# Nanobody mutations against a Nitrospiraceae DUF4398 protein

The target, a DUF4398 domain-containing protein from Nitrospiraceae: MSQSVKRAQRNSHTGIYTVLCVWSFLMAGCQEPPIHQLQEARQAVEKAKREGAYTYAPDLYSLAESELTVGEEEFYNQSRKIFWARDYSMATRLMMLAQTDAHQALALAQDEKQKSSM

The starting nanobody: QVQLQESGGGLVQAGGSLRLSCAASGRKEFINRIGWFRQAPGKEREFVTAIFLLTGYANYADSVKGRFTISRDNAKNTAYLQMNSLKPEDTAVYYCAGSDGAGLRRAGDYDYWGQGTQVTVSS

In silico complex, binder last:
Amino acid sequence: MSQSVKRAQRNSHTGIYTVLCVWSFLMAGCQEPPIHQLQEARQAVEKAKREGAYTYAPDLYSLAESELTVGEEEFYNQSRKIFWARDYSMATRLMMLAQTDAHQALALAQDEKQKSSM
Amino acid sequence: QVQLQESGGGLVQAGGSLRLSCAASGRKEFINRIGWFRQAPGKEREFVTAIFLLTGYANYADSVKGRFTISRDNAKNTAYLQMNSLKPEDTAVYYCAGSDGAGLRRAGDYDYWGQGTQVTVSS
């Protein structure tokens, strides 16, 4: 009795996860757009701009802005395709690079602003 | 795992031109950016230019803007540096560098380095 209850519980949990994984594999064949990555990249670039990165870290800020712009263009281009032709991998890579470079530009801008106010 | 080889250096008179090449071989998926740095005798290695292979975005040091042009050939995994209107101050060993990560102008942003090619500009 105890062993068959534990077995039924494991099989029920395994069955639920198996169904969710199979359903997720079906949805993964219709690749989801990288909305979260886009939002994070936009927020990082905007925050760097608000903190003066255009002035205090212009080269790294310009790189991040370029990566975001091209990433947004690539995202739009893929979203216009029929779903089985879509490939968001390049847009996602650009969004992640834009976020990283924007965070670095922000840090440099904050440091340079502090030096300027001393 | 990644090898970078510069070529095209040499001696040229002031006002002349040279074209450098940086060819990447090995695990090419580990490079998404190629940069050029230079080092004159007694001076620190300085950033010259870089190109982002994925998008063609390029950035230049102020001292070379308008005179130097970086370009890419993704099929060959090669970057080219066209150097025009050369000055004696451009005399240095030129190094190409590669990275698969973020960053742009600092030598520490680059993981892979070539052995360098000499550029000498006589007056």
């Amino acid at each position: 009795m105890s062993q068959s209850v534990k077995r039924a519980q494991r099989n029920s949990h395994t069955g639920i996860y198996t169904v969710l994984c199979v359903w997720s594999f079906l949805m993964a064949g219709c690749q989801e757009p990288p909305i979260h990555q886009l939002q994070e990249a936009r927020q990082a670039v905007e925050k760097a701009k608000r903190e003066g990165a255009y002035t205090y870290a212009p080269d790294l800020y310009s790189l991040a802005e370029s990566e975001l712009t091209v990433g947004e263009e690539e995202f739009y281009n893929q979203s216009r395709k029929i779903f089985w032709a879509r490939d968001y991998s390049m847009a996602t890579r650009l969004m992640m690079l834009a976020q990283t470079d924007a965070h670095q530009a922000l840090a440099l801008a904050q440091d340079e602003k502090q030096k300027s106010s001393m | 795992q990644v090898q970078l080889q510069e070529s095209g250096g040499g001696l040229v008179q002031a006002g002349g031109s040279l074209r450098l090449s940086c060819a990447a071989s090995g695990r090419k998926e580990f490079i998404n950016r190629i940069g050029w740095f230079r080092q004159a005798p007694g001076k620190e290695r300085e950033f010259v230019t870089a190109i982002f292979l994925l998008t063609g975005y390029a950035n230049y040091a102020d001292s070379v803007k308008g005179r130097f042009t970086i370009s890419r050939d993704n099929a060959k995994n090669t970057a080219y540096l066209q150097m025009n209107s050369l000055k004696p101050e451009d005399t240095a060993v030129y190094y190409c560098a590669g990275s698969d990560g973020a960053g742009l102008r600092r030598a520490g942003d680059y993981d892979y380095w070539g052995q360098g090619t000499q550029v000498t500009v006589s007056s």

Residues are numbered sequentially along each chain, not by an antibody scheme. All structures and effects on binding described here come from computer prediction, not from experiments.

The site is helical. It combines the target's hydrophobic Leu63, Val70, Met90, Leu94 and Leu97 with polar Ser62, Ser66 and Thr100, acidic Asp59, Glu67 and Asp101, and basic Arg93. The starting nanobody meets it mainly through two loops, CDR2 and CDR3. Each trial mutates the working design, the best so far, and is compared with it.

## Trial 1: Leu104→Arg

What happens when a CDR3 leucine becomes a long, positively charged residue?

Prediction: The variant ranks worse. Leu104 rests against the target's Asp59 and Leu63, whereas the arginine variant cannot be placed reliably. A nearby acid might seem inviting for arginine, but hydrophobic contact with Leu63 probably matters more. Leucine stays.

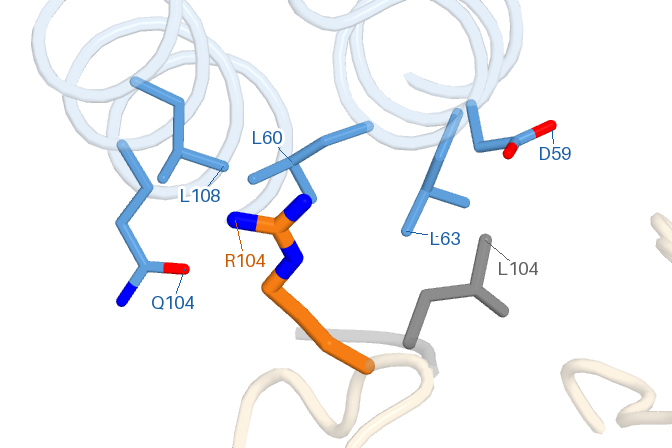
Leu104→Arg overlaid on the earlier pose near target Asp59, Leu60 and Leu63, with the old side chain gray, the new one orange and target residues blue. Each close-up shows one of several predicted models, with close polar atoms joined by dashes; the text follows the consensus of the predictions, so the two can differ.

## Trial 2: Asn32→Val

How does the design fare with valine replacing a polar amide in CDR1?

Prediction: It ranks far better and becomes the working design. Both side chains only graze the target's Arg93 and Leu97, so direct contact explains little. Elsewhere, the binder's Phe30 gains a backbone hydrogen bond to Arg93, Phe52 reaches the target's Ser66, and Leu54 trades the target's Met90 for Val70. Valine may help the loops settle differently.

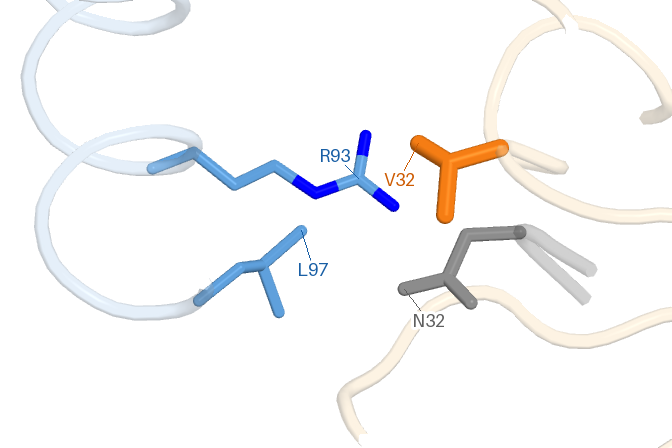
Asn32→Val with target Arg93 and Leu97.

## Trial 3: Ala102→Ser

What does adding a hydroxyl to this CDR3 alanine do?

Prediction: A much weaker binder is expected. Serine touches the target's Thr100 just as alanine does, so the contacts do not explain the drop. One possibility is that the hydroxyl gives up water without finding a hydrogen-bond partner. Alanine is kept.

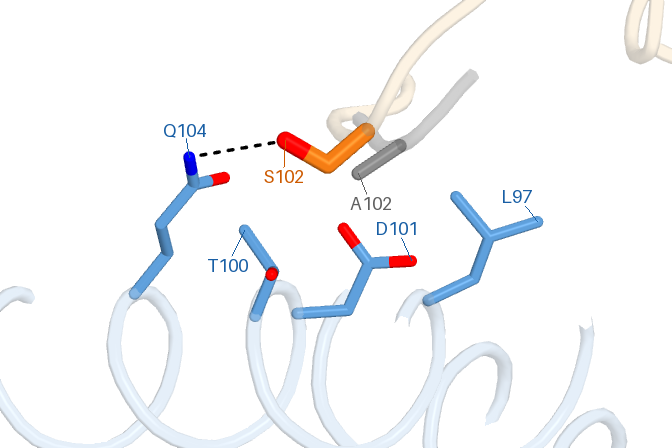
Ala102→Ser with target Leu97, Thr100 and Asp101.

## Trial 4: Leu104→Val

How does a shorter hydrophobic side chain compare at position 104?

Prediction: The calculation strongly disfavors it. In the working design, leucine lies against the target's Asp59, Leu60 and Leu63; with valine, the binding arrangement is uncertain. Valine branches closer to the backbone and may lack the necessary reach, so leucine remains.

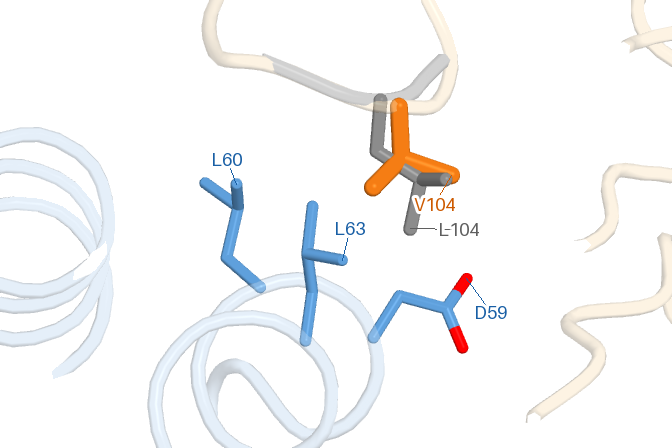
Leu104→Val with target Asp59, Leu60 and Leu63.

## Trial 5: Ala102→Tyr

What if position 102 carries a large aromatic ring?

Prediction: The mutation is predicted to be very harmful and is dropped. Alanine's contact with the target's Thr100 gives way to an unreliable model of the complex. Together with serine, this suggests a snug spot suited to a small, nonpolar group.

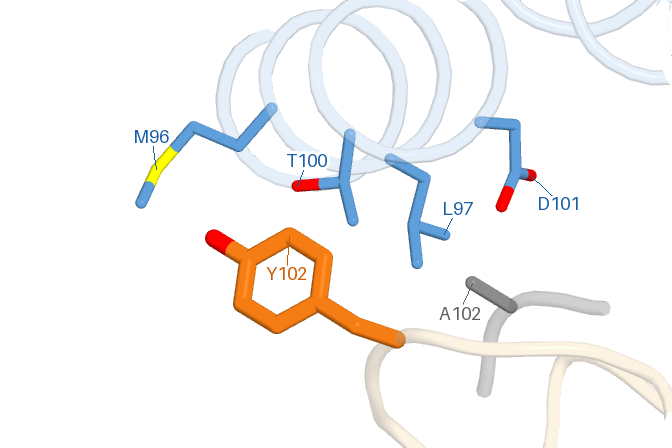
Ala102→Tyr with target Met96, Leu97, Thr100 and Asp101.

## Trial 6: Gly103→Leu

What follows from giving this CDR3 glycine a hydrophobic side chain?

Prediction: The design ranks far worse, and glycine stays. The backbone of Gly103 hydrogen-bonds to the target's Asp101, but no dependable placement emerges with leucine. Glycine permits close approaches and unusual backbone angles, either of which this bond may require.

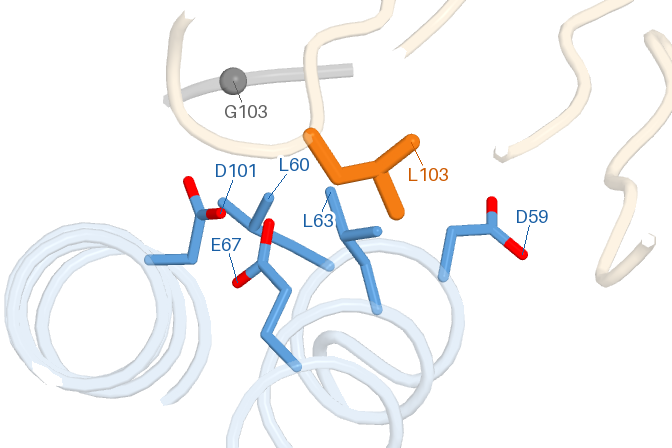
Gly103→Leu overlaid on the earlier pose, with target Leu63, Glu67 and Asp101 among the residues drawn.

## Trial 7: Leu54→His

How does a polar ring compare with leucine in CDR2?

Prediction: Histidine is favored by the calculation and joins Val32 in the working design. Like leucine, it sits against the target's Val70 and Leu94, so the contacts leave the gain unexplained. Its flat ring may preserve packing while tolerating partial exposure to water better.

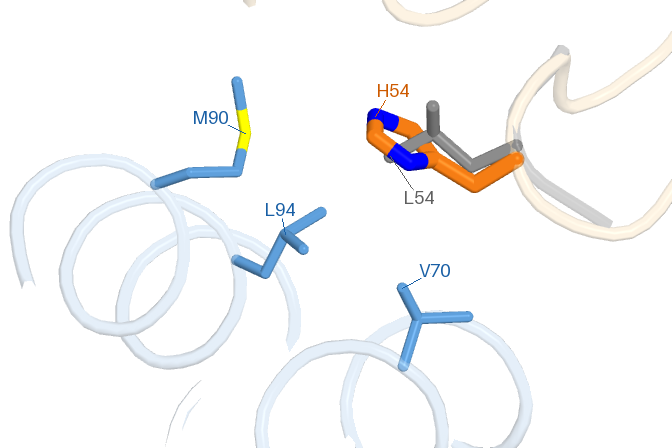
Leu54→His with target Val70, Met90 and Leu94.

## Trial 8: Ala102→Ser

How does serine at position 102 fare now that His54 is present?

Prediction: It again ranks far worse and is discarded. Alanine touches the target's Thr100, while this time the serine variant has no trustworthy position on the target. The preference for alanine holds in both backgrounds.

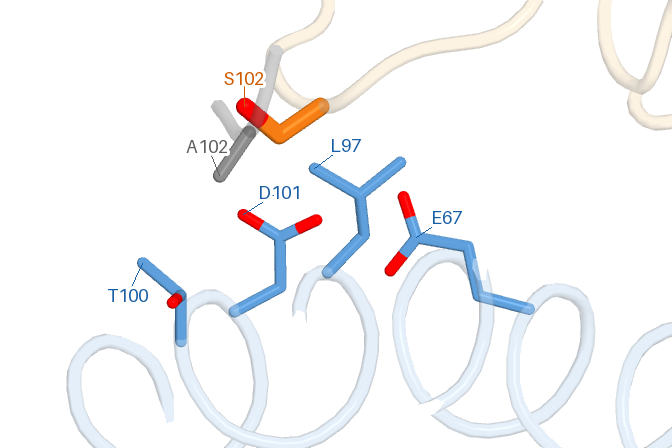
Ala102→Ser with target Leu97, Thr100 and Asp101.

## Trial 9: Thr55→Ile

What is the effect of a larger, fully nonpolar side chain at this CDR2 position?

Prediction: The variant is expected to be a much weaker binder. Threonine only brushes the target's Ser66 and Val70; isoleucine presses against both, plus Glu67 and Leu94. The binder's Tyr57 gains a hydrogen bond to the target's Ser62, but Phe52 loses Ser66 and His54 loses Val70.

Isoleucine may crowd its neighbors or shield polar groups from water. More contact at one position need not improve the whole interface, and threonine is retained.

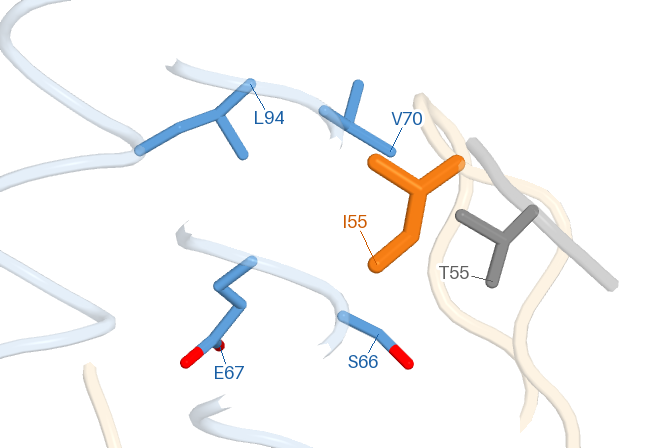
Thr55→Ile with target Ser66, Glu67, Val70 and Leu94.

## Trial 10: Leu104→Arg

What does arginine at position 104 do alongside Val32 and His54?

Prediction: Here it is strongly disfavored, and leucine stays. Leucine's packing against the target's Asp59 and Leu63 is again replaced by an uncertain arrangement, consistent with a poor fit for a long, charged side chain.

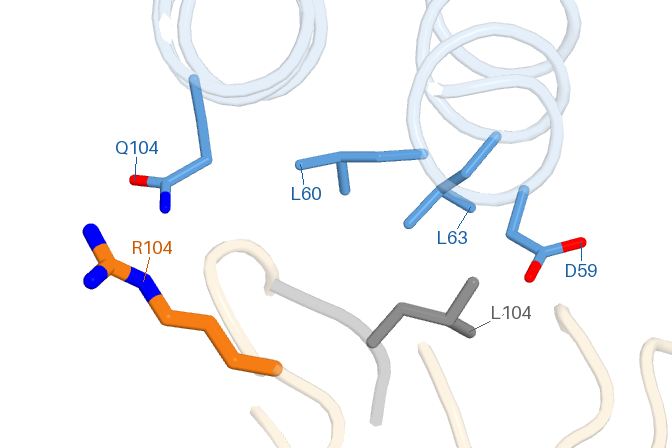
Leu104→Arg overlaid on the earlier pose near target Asp59, Leu60 and Leu63.

## Trial 11: Gly101→Ser

What happens when another CDR3 glycine gains a small polar side chain?

Prediction: The mutation is predicted to be very harmful. Gly101 makes only glancing contact with the target's Arg93 and Leu97, yet the serine variant cannot be positioned with confidence. Glycine, which is kept, may matter for the loop's shape more than for its own contacts.

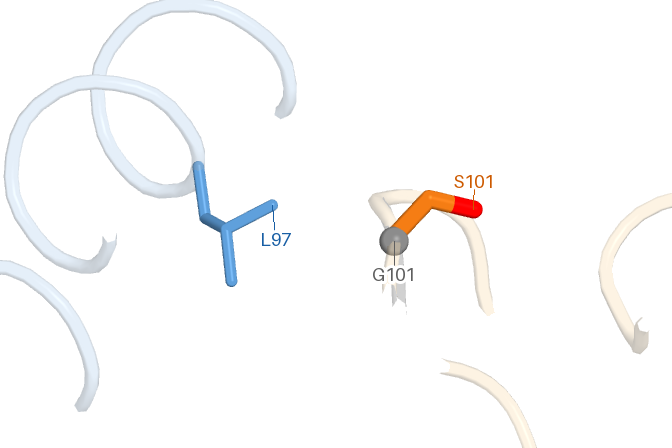
Gly101→Ser overlaid on the earlier pose beside target Leu97.

## Trial 12: Leu104→Phe

How does an aromatic hydrophobic residue compare at position 104?

Prediction: Phenylalanine ranks far worse and is not adopted. Where leucine meets the target's Asp59 and Leu63, the ring yields no well-defined complex. With valine and arginine also disfavored, the spot appears to select for leucine's size and shape as well as its hydrophobicity.

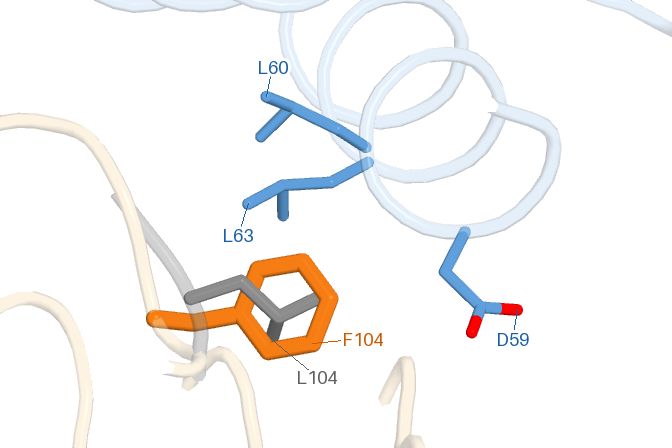
Leu104→Phe with target Asp59, Leu60 and Leu63.

## Trial 13: Arg105→Glu

What does reversing this CDR3 charge do?

Prediction: A weaker binder is expected, so arginine remains. Arg105 lies against the target's Asp59 and forms a salt bridge with it; glutamate instead puts negative charges close together. The binder's Tyr57 and Asn59 also lose their hydrogen bonds to that aspartate, although Leu104 gains contact with the target's Leu60. Repulsion probably unsettles this polar cluster.

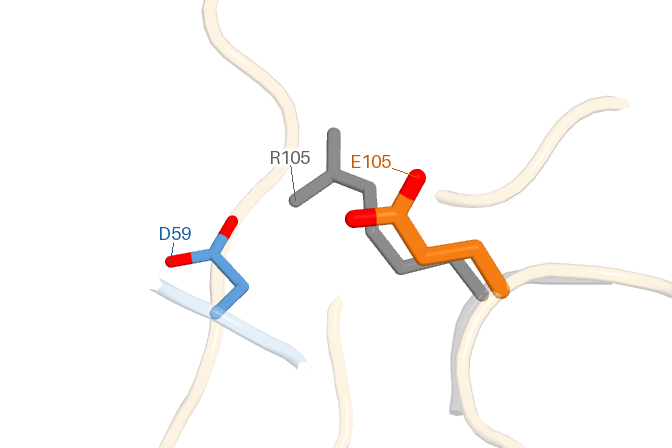
Arg105→Glu with target Asp59.

## Trial 14: Phe52→His

What changes when this CDR2 ring can form hydrogen bonds?

Prediction: The mutation is predicted to be helpful and enters the working design. Phenylalanine touches the target's Leu63, Ser66, Glu67 and Leu94. Histidine keeps only Leu63 and Glu67, but now hydrogen-bonds to the glutamate, plausibly a better match for that acid.

Elsewhere, the binder's Thr55 gains packing and a hydrogen bond with Ser66, and Val32 settles against the target's Arg93, while His54 loses the target's Val70. These shifts may also contribute.

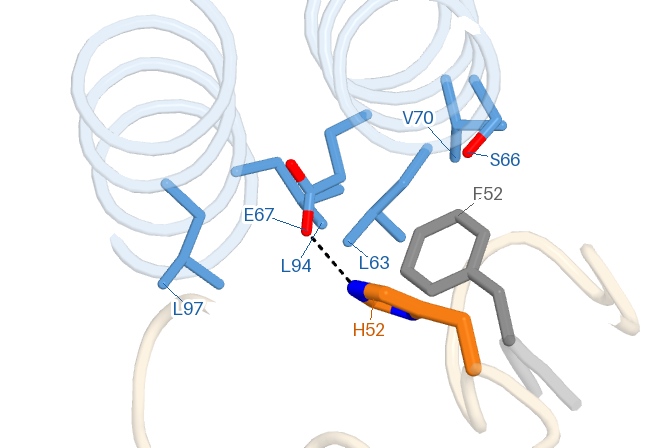
Phe52→His with target Leu63, Ser66, Glu67 and Leu94.

## Trial 15: Asp100→Tyr

How does the design respond to an aromatic ring replacing this CDR3 acid?

Prediction: The calculation disfavors it heavily, and aspartate stays. The binder's Asp100 makes a backbone hydrogen bond with the target's Arg93, whereas the tyrosine variant's placement is unreliable. Added bulk or lost charge may disturb the loop, but this trial cannot separate the two.

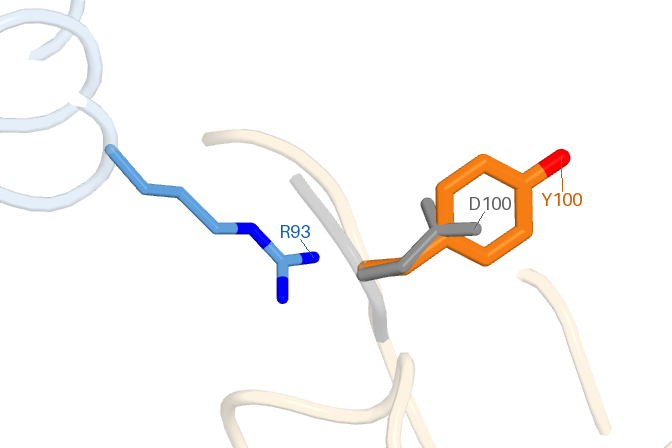
Asp100→Tyr overlaid on the earlier pose beside target Arg93.

## Trial 16: Tyr57→Phe

What is the effect of removing this CDR2 tyrosine's hydroxyl?

Prediction: The mutation is predicted to be harmless, ranking about the same. Phenylalanine loses the hydrogen bond to the backbone of the target's Asp59 but still lies along Ser62, Leu63 and Ser66. The ring seems to do most of the work. With no clear gain, tyrosine is retained.

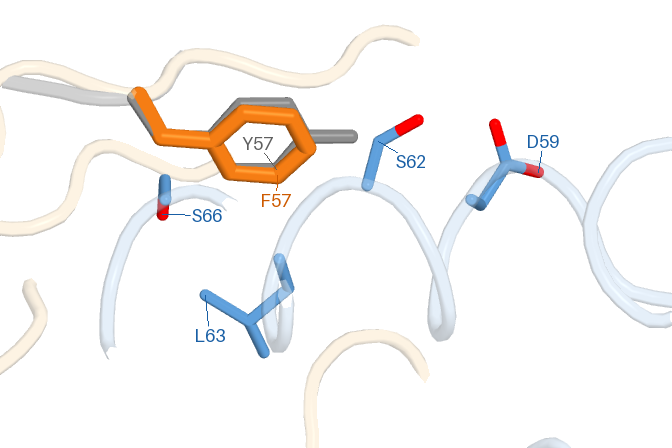
Tyr57→Phe with target Asp59, Ser62, Leu63 and Ser66.

## The final design

The best design carries Asn32→Val + Phe52→His + Leu54→His. It ranks far better than the start, and its interface is modelled with confidence.

Its sequence: QVQLQESGGGLVQAGGSLRLSCAASGRKEFIVRIGWFRQAPGKEREFVTAIHLHTGYANYADSVKGRFTISRDNAKNTAYLQMNSLKPEDTAVYYCAGSDGAGLRRAGDYDYWGQGTQVTVSS

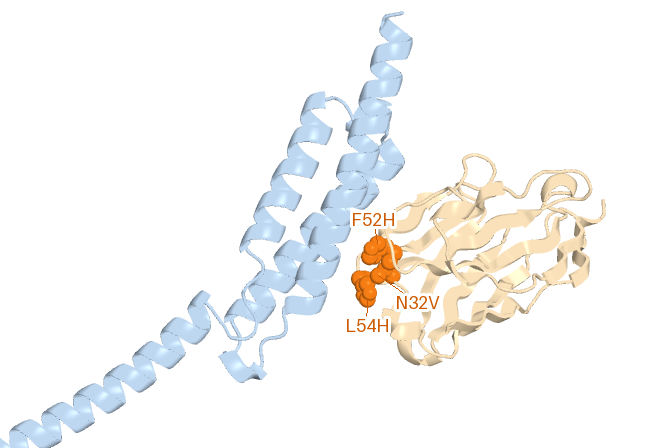
The final complex, with the target pale blue, the binder pale orange and side chains that differ from the start as orange spheres.

## What this target wants

In CDR3, the predictions favor keeping positions 100 to 105 intact. The binder's Asp100 and Gly103 make backbone hydrogen bonds with the target's Arg93 and Asp101, respectively. Glycine is preferred at 101, and small, nonpolar alanine at 102 against the target's Thr100. Position 104 favors leucine against the target's Leu63. Position 105 favors a positive charge facing the target's Asp59, which also hydrogen-bonds to the binder's Asn59.

In CDR2, the predictions favor combining packing with polarity: His52 bonded to the target's Glu67, Thr55 bonded to Ser66, and His54, which finally rests against Met90. Either tyrosine or phenylalanine suits position 57. In CDR1, valine is favored over asparagine at 32, beside the target's Arg93 and Leu97.

The calculations argue against enlarging binder positions 100 to 103, replacing Leu104 with a shorter, aromatic or positively charged residue, putting isoleucine at 55, or placing an acid at 105 opposite the target's Asp59.